# Nanobody edits against a bacterial TfoX/Sxy family protein

The target was a bacterial TfoX/Sxy family protein.

Target sequence: MPPDPTLVIRLREACLPHGAVEKSMFGGLAFMVRGHMACGILGRDLMARVGPPAAAAALGRPGVRPMDFTGRPLAGYLYVGPAGTRTDRMLADWVRACVSFVGSLPPRTTGSPRRRAPGKKSGTAGVKAAKSGSRRSPRG

Starting nanobody, numbered sequentially along the chain: DVQLVESGGGLVQPGGSLRLSCAASESLFRGNPMAWYRQGPGEQRELVAVIDPSGDAEYADSVKGRFTISRDNAKNMVYLLMSNLRPEDTAVYYCNRDKNAPWGQGTQVTVSS

Modelled complex:
Amino acid sequence: MPPDPTLVIRLREACLPHGAVEKSMFGGLAFMVRGHMACGILGRDLMARVGPPAAAAALGRPGVRPMDFTGRPLAGYLYVGPAGTRTDRMLADWVRACVSFVGSLPPRTTGSPRRRAPGKKSGTAGVKAAKSGSRRSPRG
Amino acid sequence: DVQLVESGGGLVQPGGSLRLSCAASESLFRGNPMAWYRQGPGEQRELVAVIDPSGDAEYADSVKGRFTISRDNAKNMVYLLMSNLRPEDTAVYYCNRDKNAPWGQGTQVTVSS
Repeated sequence: MPPDPTLVIRLREACLPHGAVEKSMFGGLAFMVRGHMACGILGRDLMARVGPPAAAAALGRPGVRPMDFTGRPLAGYLYVGPAGTRTDRMLADWVRACVSFVGSLPPRTTGSPRRRAPGKKSGTAGVKAAKSGSRRSPRG
Repeated sequence: DVQLVESGGGLVQPGGSLRLSCAASESLFRGNPMAWYRQGPGEQRELVAVIDPSGDAEYADSVKGRFTISRDNAKNMVYLLMSNLRPEDTAVYYCNRDKNAPWGQGTQVTVSS
């Protein structure tokens, strides 16, 4: 489901003051702080990484649901539906919480230690092409 | 249209390694956290590892230090590198976005002495 165009515009505005880096993904949208996803959009819902204490405290608020993986919520992540982002002030509060949490984390992905061990070129044309221009997206 | 195809399972000795792969449709994969689950005989499906779109990962305690989840956002692929496998890791392994998306067929991992 493509991201709601109205929520996209609103989220961009809310993220602008924080210097978050927008990343377009195939049909998705995420805002990065120090290489970590702070928030993003799934259809009409905000995906919000607010950290475990804030996520637990936010349950019960309008539109808030945990990201539930077979009855085990992913700690620190929420889905926030339209009822929880109805006003721009509500959205800005979520963004601030996301940026605050993610901004406290060590920077991600820079200087990944494994520069390729150049010693052993497999000699195979090694589908190194696999490092297609899609690029340097963070390697998990 | 949502599709998931898990592969890479097999029979392996204790202490061995396997790398599982998951090809996901764009609509399922796009900008979502992705996870690996497993289901052993007679057990409920349980979460093994989760990875968000930026590559940050969390693991079940039982696999921490032995398994590594990764993703390739350009190819809509998720991987699980399993090392130092134990008989209790025997299960059908599934990938998915969350419990509400349709499940794939899974891939069987059997660790036998």

Nothing was measured in the laboratory, so every structure and outcome described here is a computed prediction.

## CDR1 and the CDR2 turn

The first round applied G31->S + P33->A to the binder's CDR1. G31 had only grazed the target's M25 and M47, while P33 lay against the target's M67. The pair was predicted to be strongly deleterious relative to the starting design, and the variant could not be placed reliably on the target. Trimming proline to alanine may have removed useful nonpolar surface, although the two edits could not be separated.

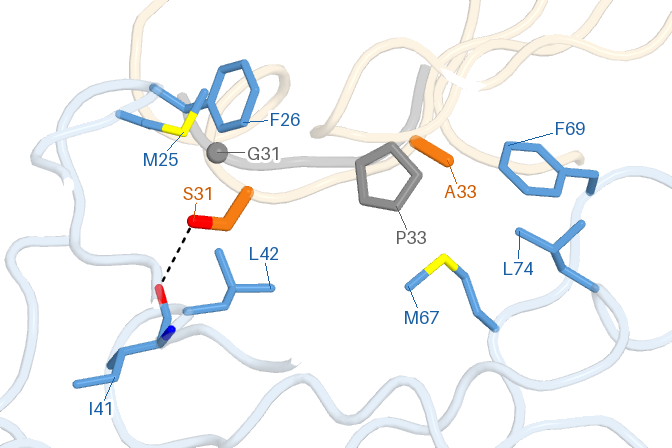
G31->S + P33->A near target M25, M67 and F69, with old side chains in gray, new ones in orange and target residues in blue. Only one of the repeated predictions is pictured each time, with dashes for its possible hydrogen bonds; a bond that most other predictions lack is treated as absent in the text.

Round 2 made P53->V + G55->I in CDR2. P53 had rested on the target's M25 and M37, and the backbone of G55 had formed a hydrogen bond with the target's R108. A much weaker binder was expected, with no dependable binding geometry. Proline restricts a backbone and glycine permits unusual angles, so two β-branched replacements plausibly distorted the turn.

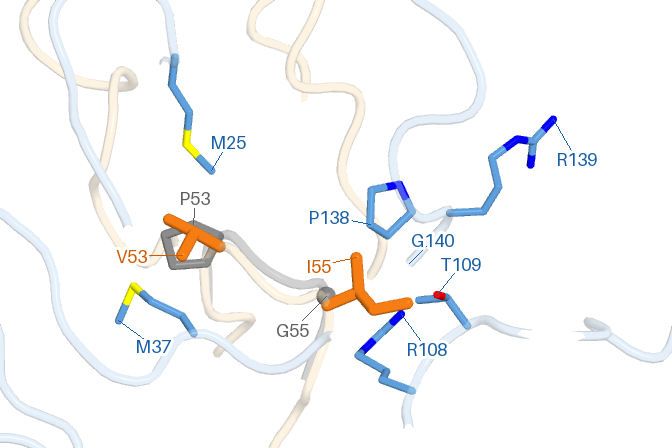
P53->V + G55->I laid onto the earlier pose, with target M25, M37 and R108.

In round 3, I51->H + G55->W replaced an isoleucine that had no persistent target contact, along with the same glycine bonded to target R108. These edits were predicted to impair binding severely, and the complex was left uncertain. Tryptophan may have crowded the turn, or histidine may have disturbed the nanobody's own packing.

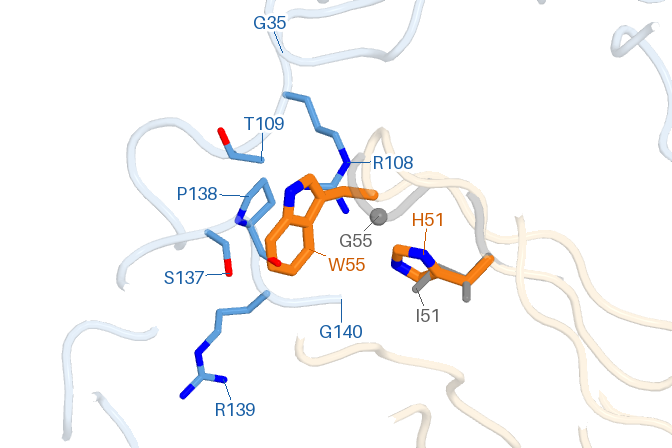
I51->H + G55->W superimposed on the earlier pose, with target G35, R108 and T109.

## The target's nonpolar patch and its basic neighbors

Round 4 introduced two acids, V50->E + Y59->D. The binder's V50 had sat against target F69 and L74, whereas Y59 only brushed target R72. The predicted effect was highly deleterious, and no trustworthy pose emerged. Burying a carboxylate against phenylalanine and leucine is costly, which made position 50 the likelier, though unproven, cause.

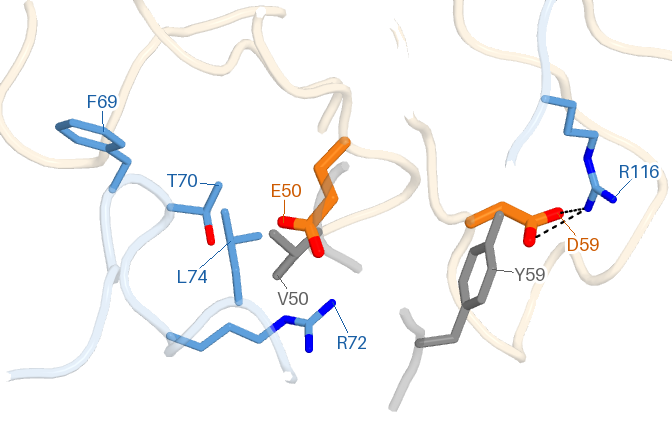
V50->E + Y59->D beside target F69, T70, R72 and L74.

Round 5 tested P33->V alone, at the CDR1 residue that touched target M67. The variant was expected to be a weaker binder, and its contacts could not be assigned with confidence. Nonpolar character was apparently not enough here: valine may have given up proline's backbone restraint without reaching much farther into the target.

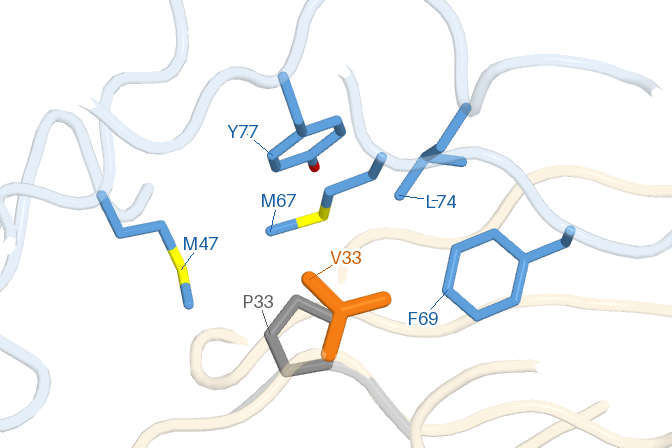
P33->V among target M47, M67, F69, L74 and Y77.

Round 6 combined N32->S + D56->N. The binder's N32 had made marginal contact with target L42, but D56 had a hydrogen bond to target H36 and salt bridges to target R49 and R108. Binding was predicted to be greatly impaired, with no well-defined complex. Asparagine keeps the shape of aspartate but not its charge, so loss of the salt bridges was a reasonable explanation, though N32->S could have contributed. The starting design remained the current lead.

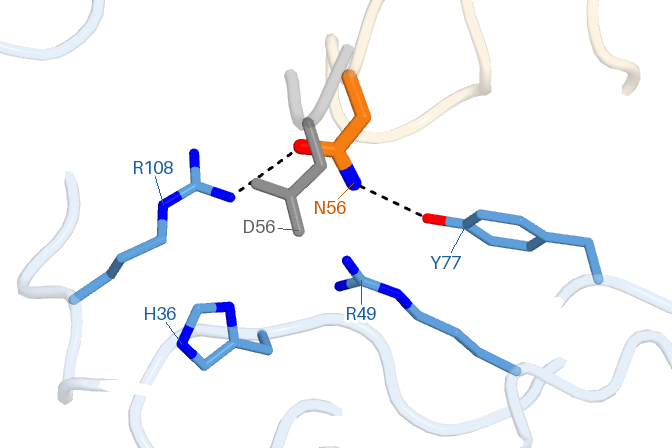
D56->N with target H36, R49, Y77 and R108.

## The CDR2 strands and the surface around target L74

The edit in round 7 was E58->Q, at a CDR2 glutamate that lay against target L74 without forming a salt bridge. It was predicted to be beneficial, and the variant became the current lead. Q58 touched both L74 and A75 of the target and hydrogen-bonded to the A75 backbone. An amide can donate a hydrogen bond where a carboxylate cannot, and it is easier to bury beside leucine, which probably accounted for the gain.

The surrounding contacts also changed. The binder's framework residues Y37 and L47 gained, respectively, a hydrogen bond to the backbone of target T70 and packing against that residue. Binder R30 exchanged target G27 for M25, binder P33 lost target M67, and binder A35 lost target F69.

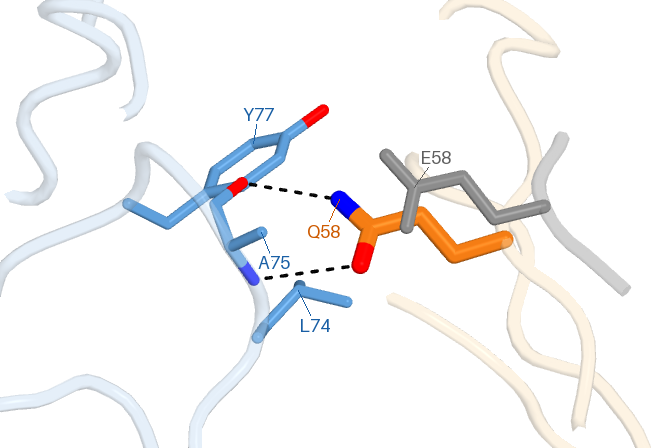
E58->Q beside target L74, A75 and Y77.

Round 8 made Q58->D, replacing the glutamine that now engaged target L74 and A75. Compared with the current lead, this was predicted to impair binding, and the pose became unreliable. Aspartate is shorter, restores the negative charge and lacks the amide donor. Both acids had thus fared worse than glutamine, consistent with a preference for a neutral donor.

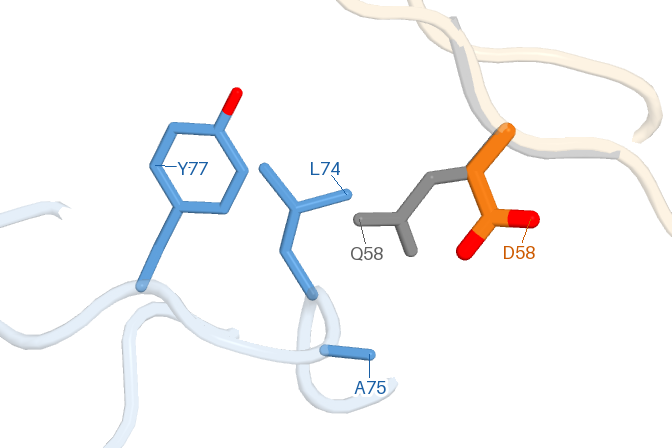
Q58->D laid onto the earlier pose, with target L74, A75 and Y77.

Round 9 paired D56->G + Y59->F. In the current lead, D56 still engaged target H36, R49 and R108, while Y59 had no lasting contact. The variant was expected to be a far weaker binder and had no credible docked arrangement. Glycine removes the carboxylate altogether, whereas phenylalanine removes only a hydroxyl, so suspicion again fell mainly on position 56.

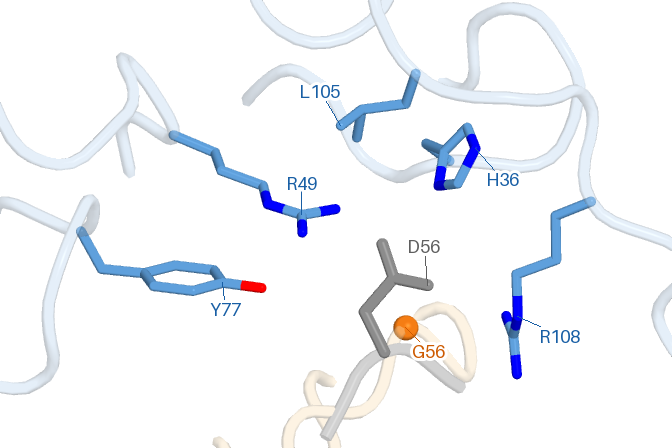
D56->G with target H36, R49, Y77 and R108.

In round 10, V50->N altered a valine that by then rested on target T70 and L74. This single edit was predicted to be strongly deleterious, leaving the binding mode unresolved. Even an uncharged polar group was poorly tolerated. Together with the earlier glutamate variant, this suggested that the site called for a nonpolar side chain.

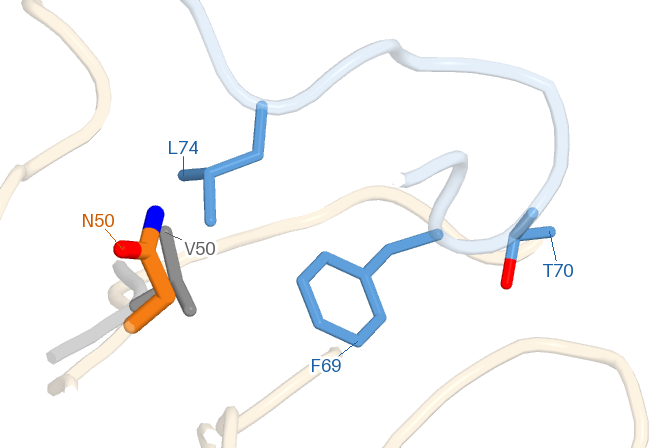
V50->N facing target F69, T70 and L74.

## The CDR2 tip and target H36, M37 and R49

Round 11 placed two aromatics in the loop with S54->W + D56->Y. The binder's S54 had nestled against target M32, H36 and M37, with hydrogen bonds from its side chain to the M37 backbone and from its backbone to target R108. D56 had supplied the salt bridges to target R49 and R108. A large impairment of binding was predicted, and no convincing complex formed. The rings probably overfilled a snug polar site while also removing its complementary charge.

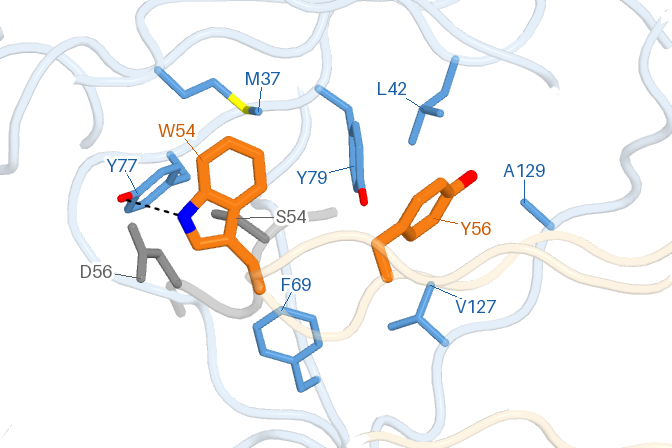
S54->W + D56->Y with target M37, L42, F69 and Y77.

Round 12 made S54->Y + G55->A, changing that closely fitted serine and a glycine now only in slight contact with target R108. The expectation was a much weaker binder, again without a settled pose. Tyrosine's hydroxyl lies too far out to stand in for serine's, and alanine may have strained the turn. Neither position was edited alone, so their shares remained unknown.

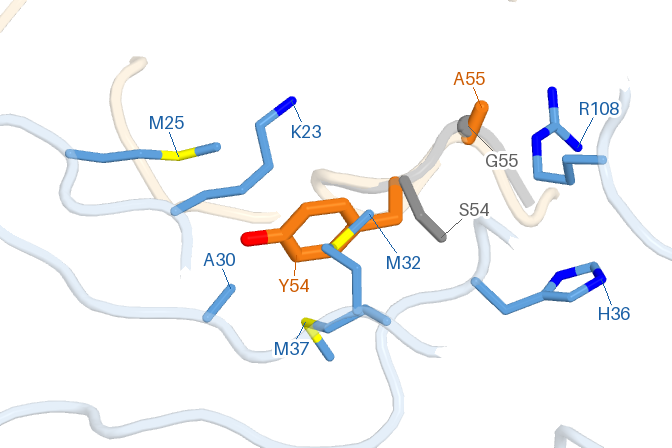
S54->Y + G55->A superimposed on the earlier pose, with target M32, H36, M37 and R108.

Round 13 combined R30->K + D52->S. The binder's R30 had lain against target M25 and F26, and D52 had packed against target Y77 and hydrogen-bonded to it. The pair was predicted to be very deleterious, and its placement was uncertain. Serine may have been too short to reach Y77, and it could not offer charge to the nearby target R49, although an effect of the lysine was not excluded. The E58->Q design stayed the current lead.

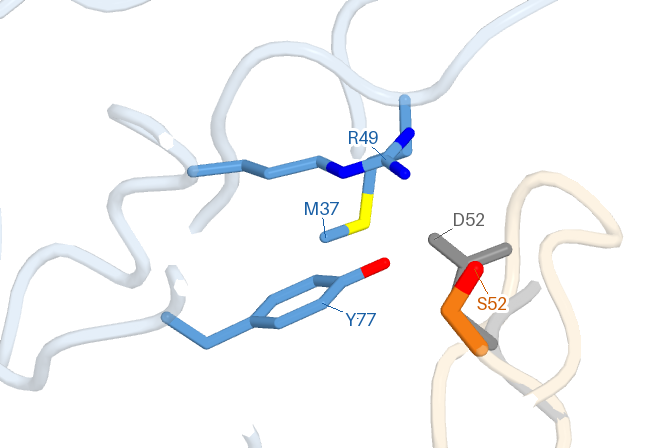
D52->S laid onto the earlier pose, with target M37, R49 and Y77.

## CDR1 and the target's K23–F26 segment

Round 14 applied L28->M + G31->Y. The binder's L28 had no stable target contact, and G31 only skimmed target M25. The edits were predicted to improve binding greatly, and both entered the current lead. M28 stayed clear of the target, but Y31 lay against target K23, where an aromatic ring can cover the aliphatic part of the lysine. This made tyrosine the more plausible contributor, though it was not tested alone.

Elsewhere, binder N32 gained a hydrogen bond to the backbone of target F26, and binder R97 packed against that phenylalanine. Binder D52 recovered the salt bridge to target R49 seen in the starting design. Binder R30 lost its packing with target F26, as did binder S54 with target M32 and M37.

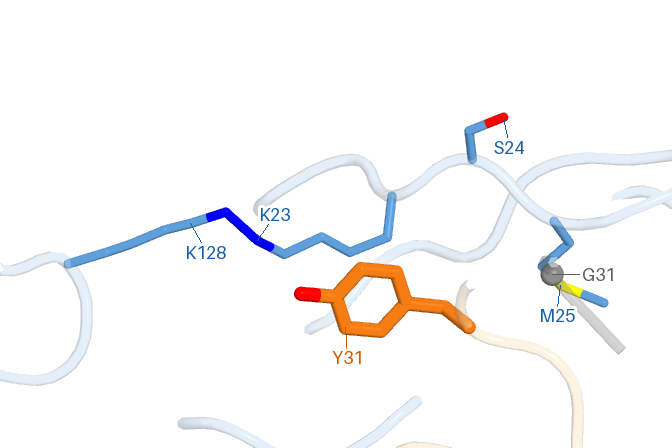
G31->Y beside target K23, S24 and M25.

Round 15 made R30->G + P33->F. The binder's R30 had been resting on target S24 and M25, and P33 on target F69 alone. The variant was expected to be a much stronger binder and became the current lead. The pose shifted: G30 kept only a glancing contact with target S24, while F33 reached target M37, M47, M67, F69, L74 and Y77. Binder S54 regained target M32, whereas binder Y37 lost its hydrogen bond to target T70 and binder D98 lost target F69.

The phenyl ring appeared to fill a nonpolar pocket that proline, alanine and valine were too small to span. Glycine may have helped the loop adjust, so the gain belonged to the pair.

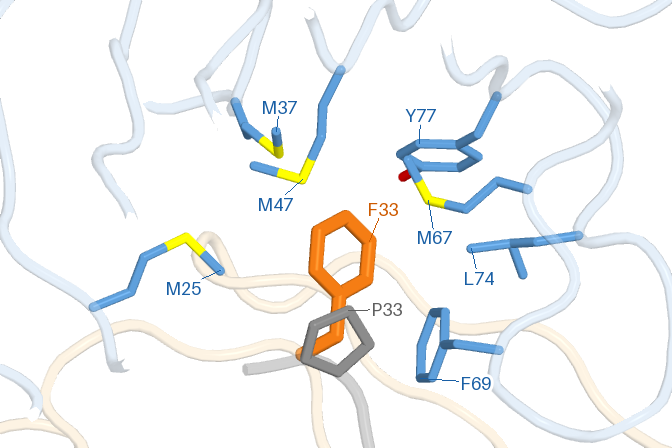
P33->F surrounded by target M37, M47, M67, F69, L74 and Y77.

## What the target asks of a binder

The best design overall carried L28->M + R30->G + G31->Y + P33->F + E58->Q. It had a confidently modelled interface and was expected to be a far stronger binder than the starting nanobody.

Final sequence: DVQLVESGGGLVQPGGSLRLSCAASESMFGYNFMAWYRQGPGEQRELVAVIDPSGDAQYADSVKGRFTISRDNAKNMVYLLMSNLRPEDTAVYYCNRDKNAPWGQGTQVTVSS

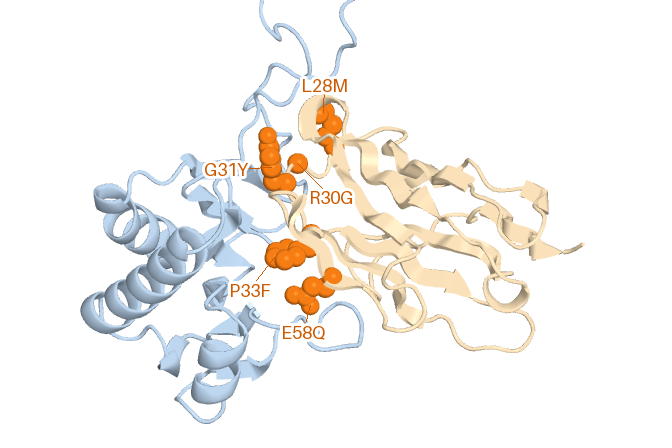
The whole final complex, with the target in pale blue, the binder in pale orange and side chains that differ from the start as orange spheres.

The predictions favored a large aromatic at binder position 33, in the pocket lined by target M37, M47, M67, F69, L74 and Y77, and a nonpolar valine at position 50, against target T70 and L74. At position 31 they favored tyrosine, which in the final model lay on target K23 and M32 and paired its backbone with that of target S24. Binder N32 and R97 held target F26, while binder Y37, L47 and K99 covered the target's loop from F69 to R72.

In CDR2, the favored arrangement kept aspartates at 52 and 56 facing target R49, with D52 also bonded to target Y77 and D56 to target H36 and R108. It retained the compact P53–S54–G55 turn and placed a neutral glutamine at 58 to reach the backbone of target A75.

The predictions argued against polar residues at binder position 50, acids at 58, small replacements at 33, bulk in the CDR2 turn and loss of either aspartate. The evidence was firmest for positions 50 and 58 and for valine at 33, which were tested singly; the other preferences were inferred from paired edits and modelled contacts.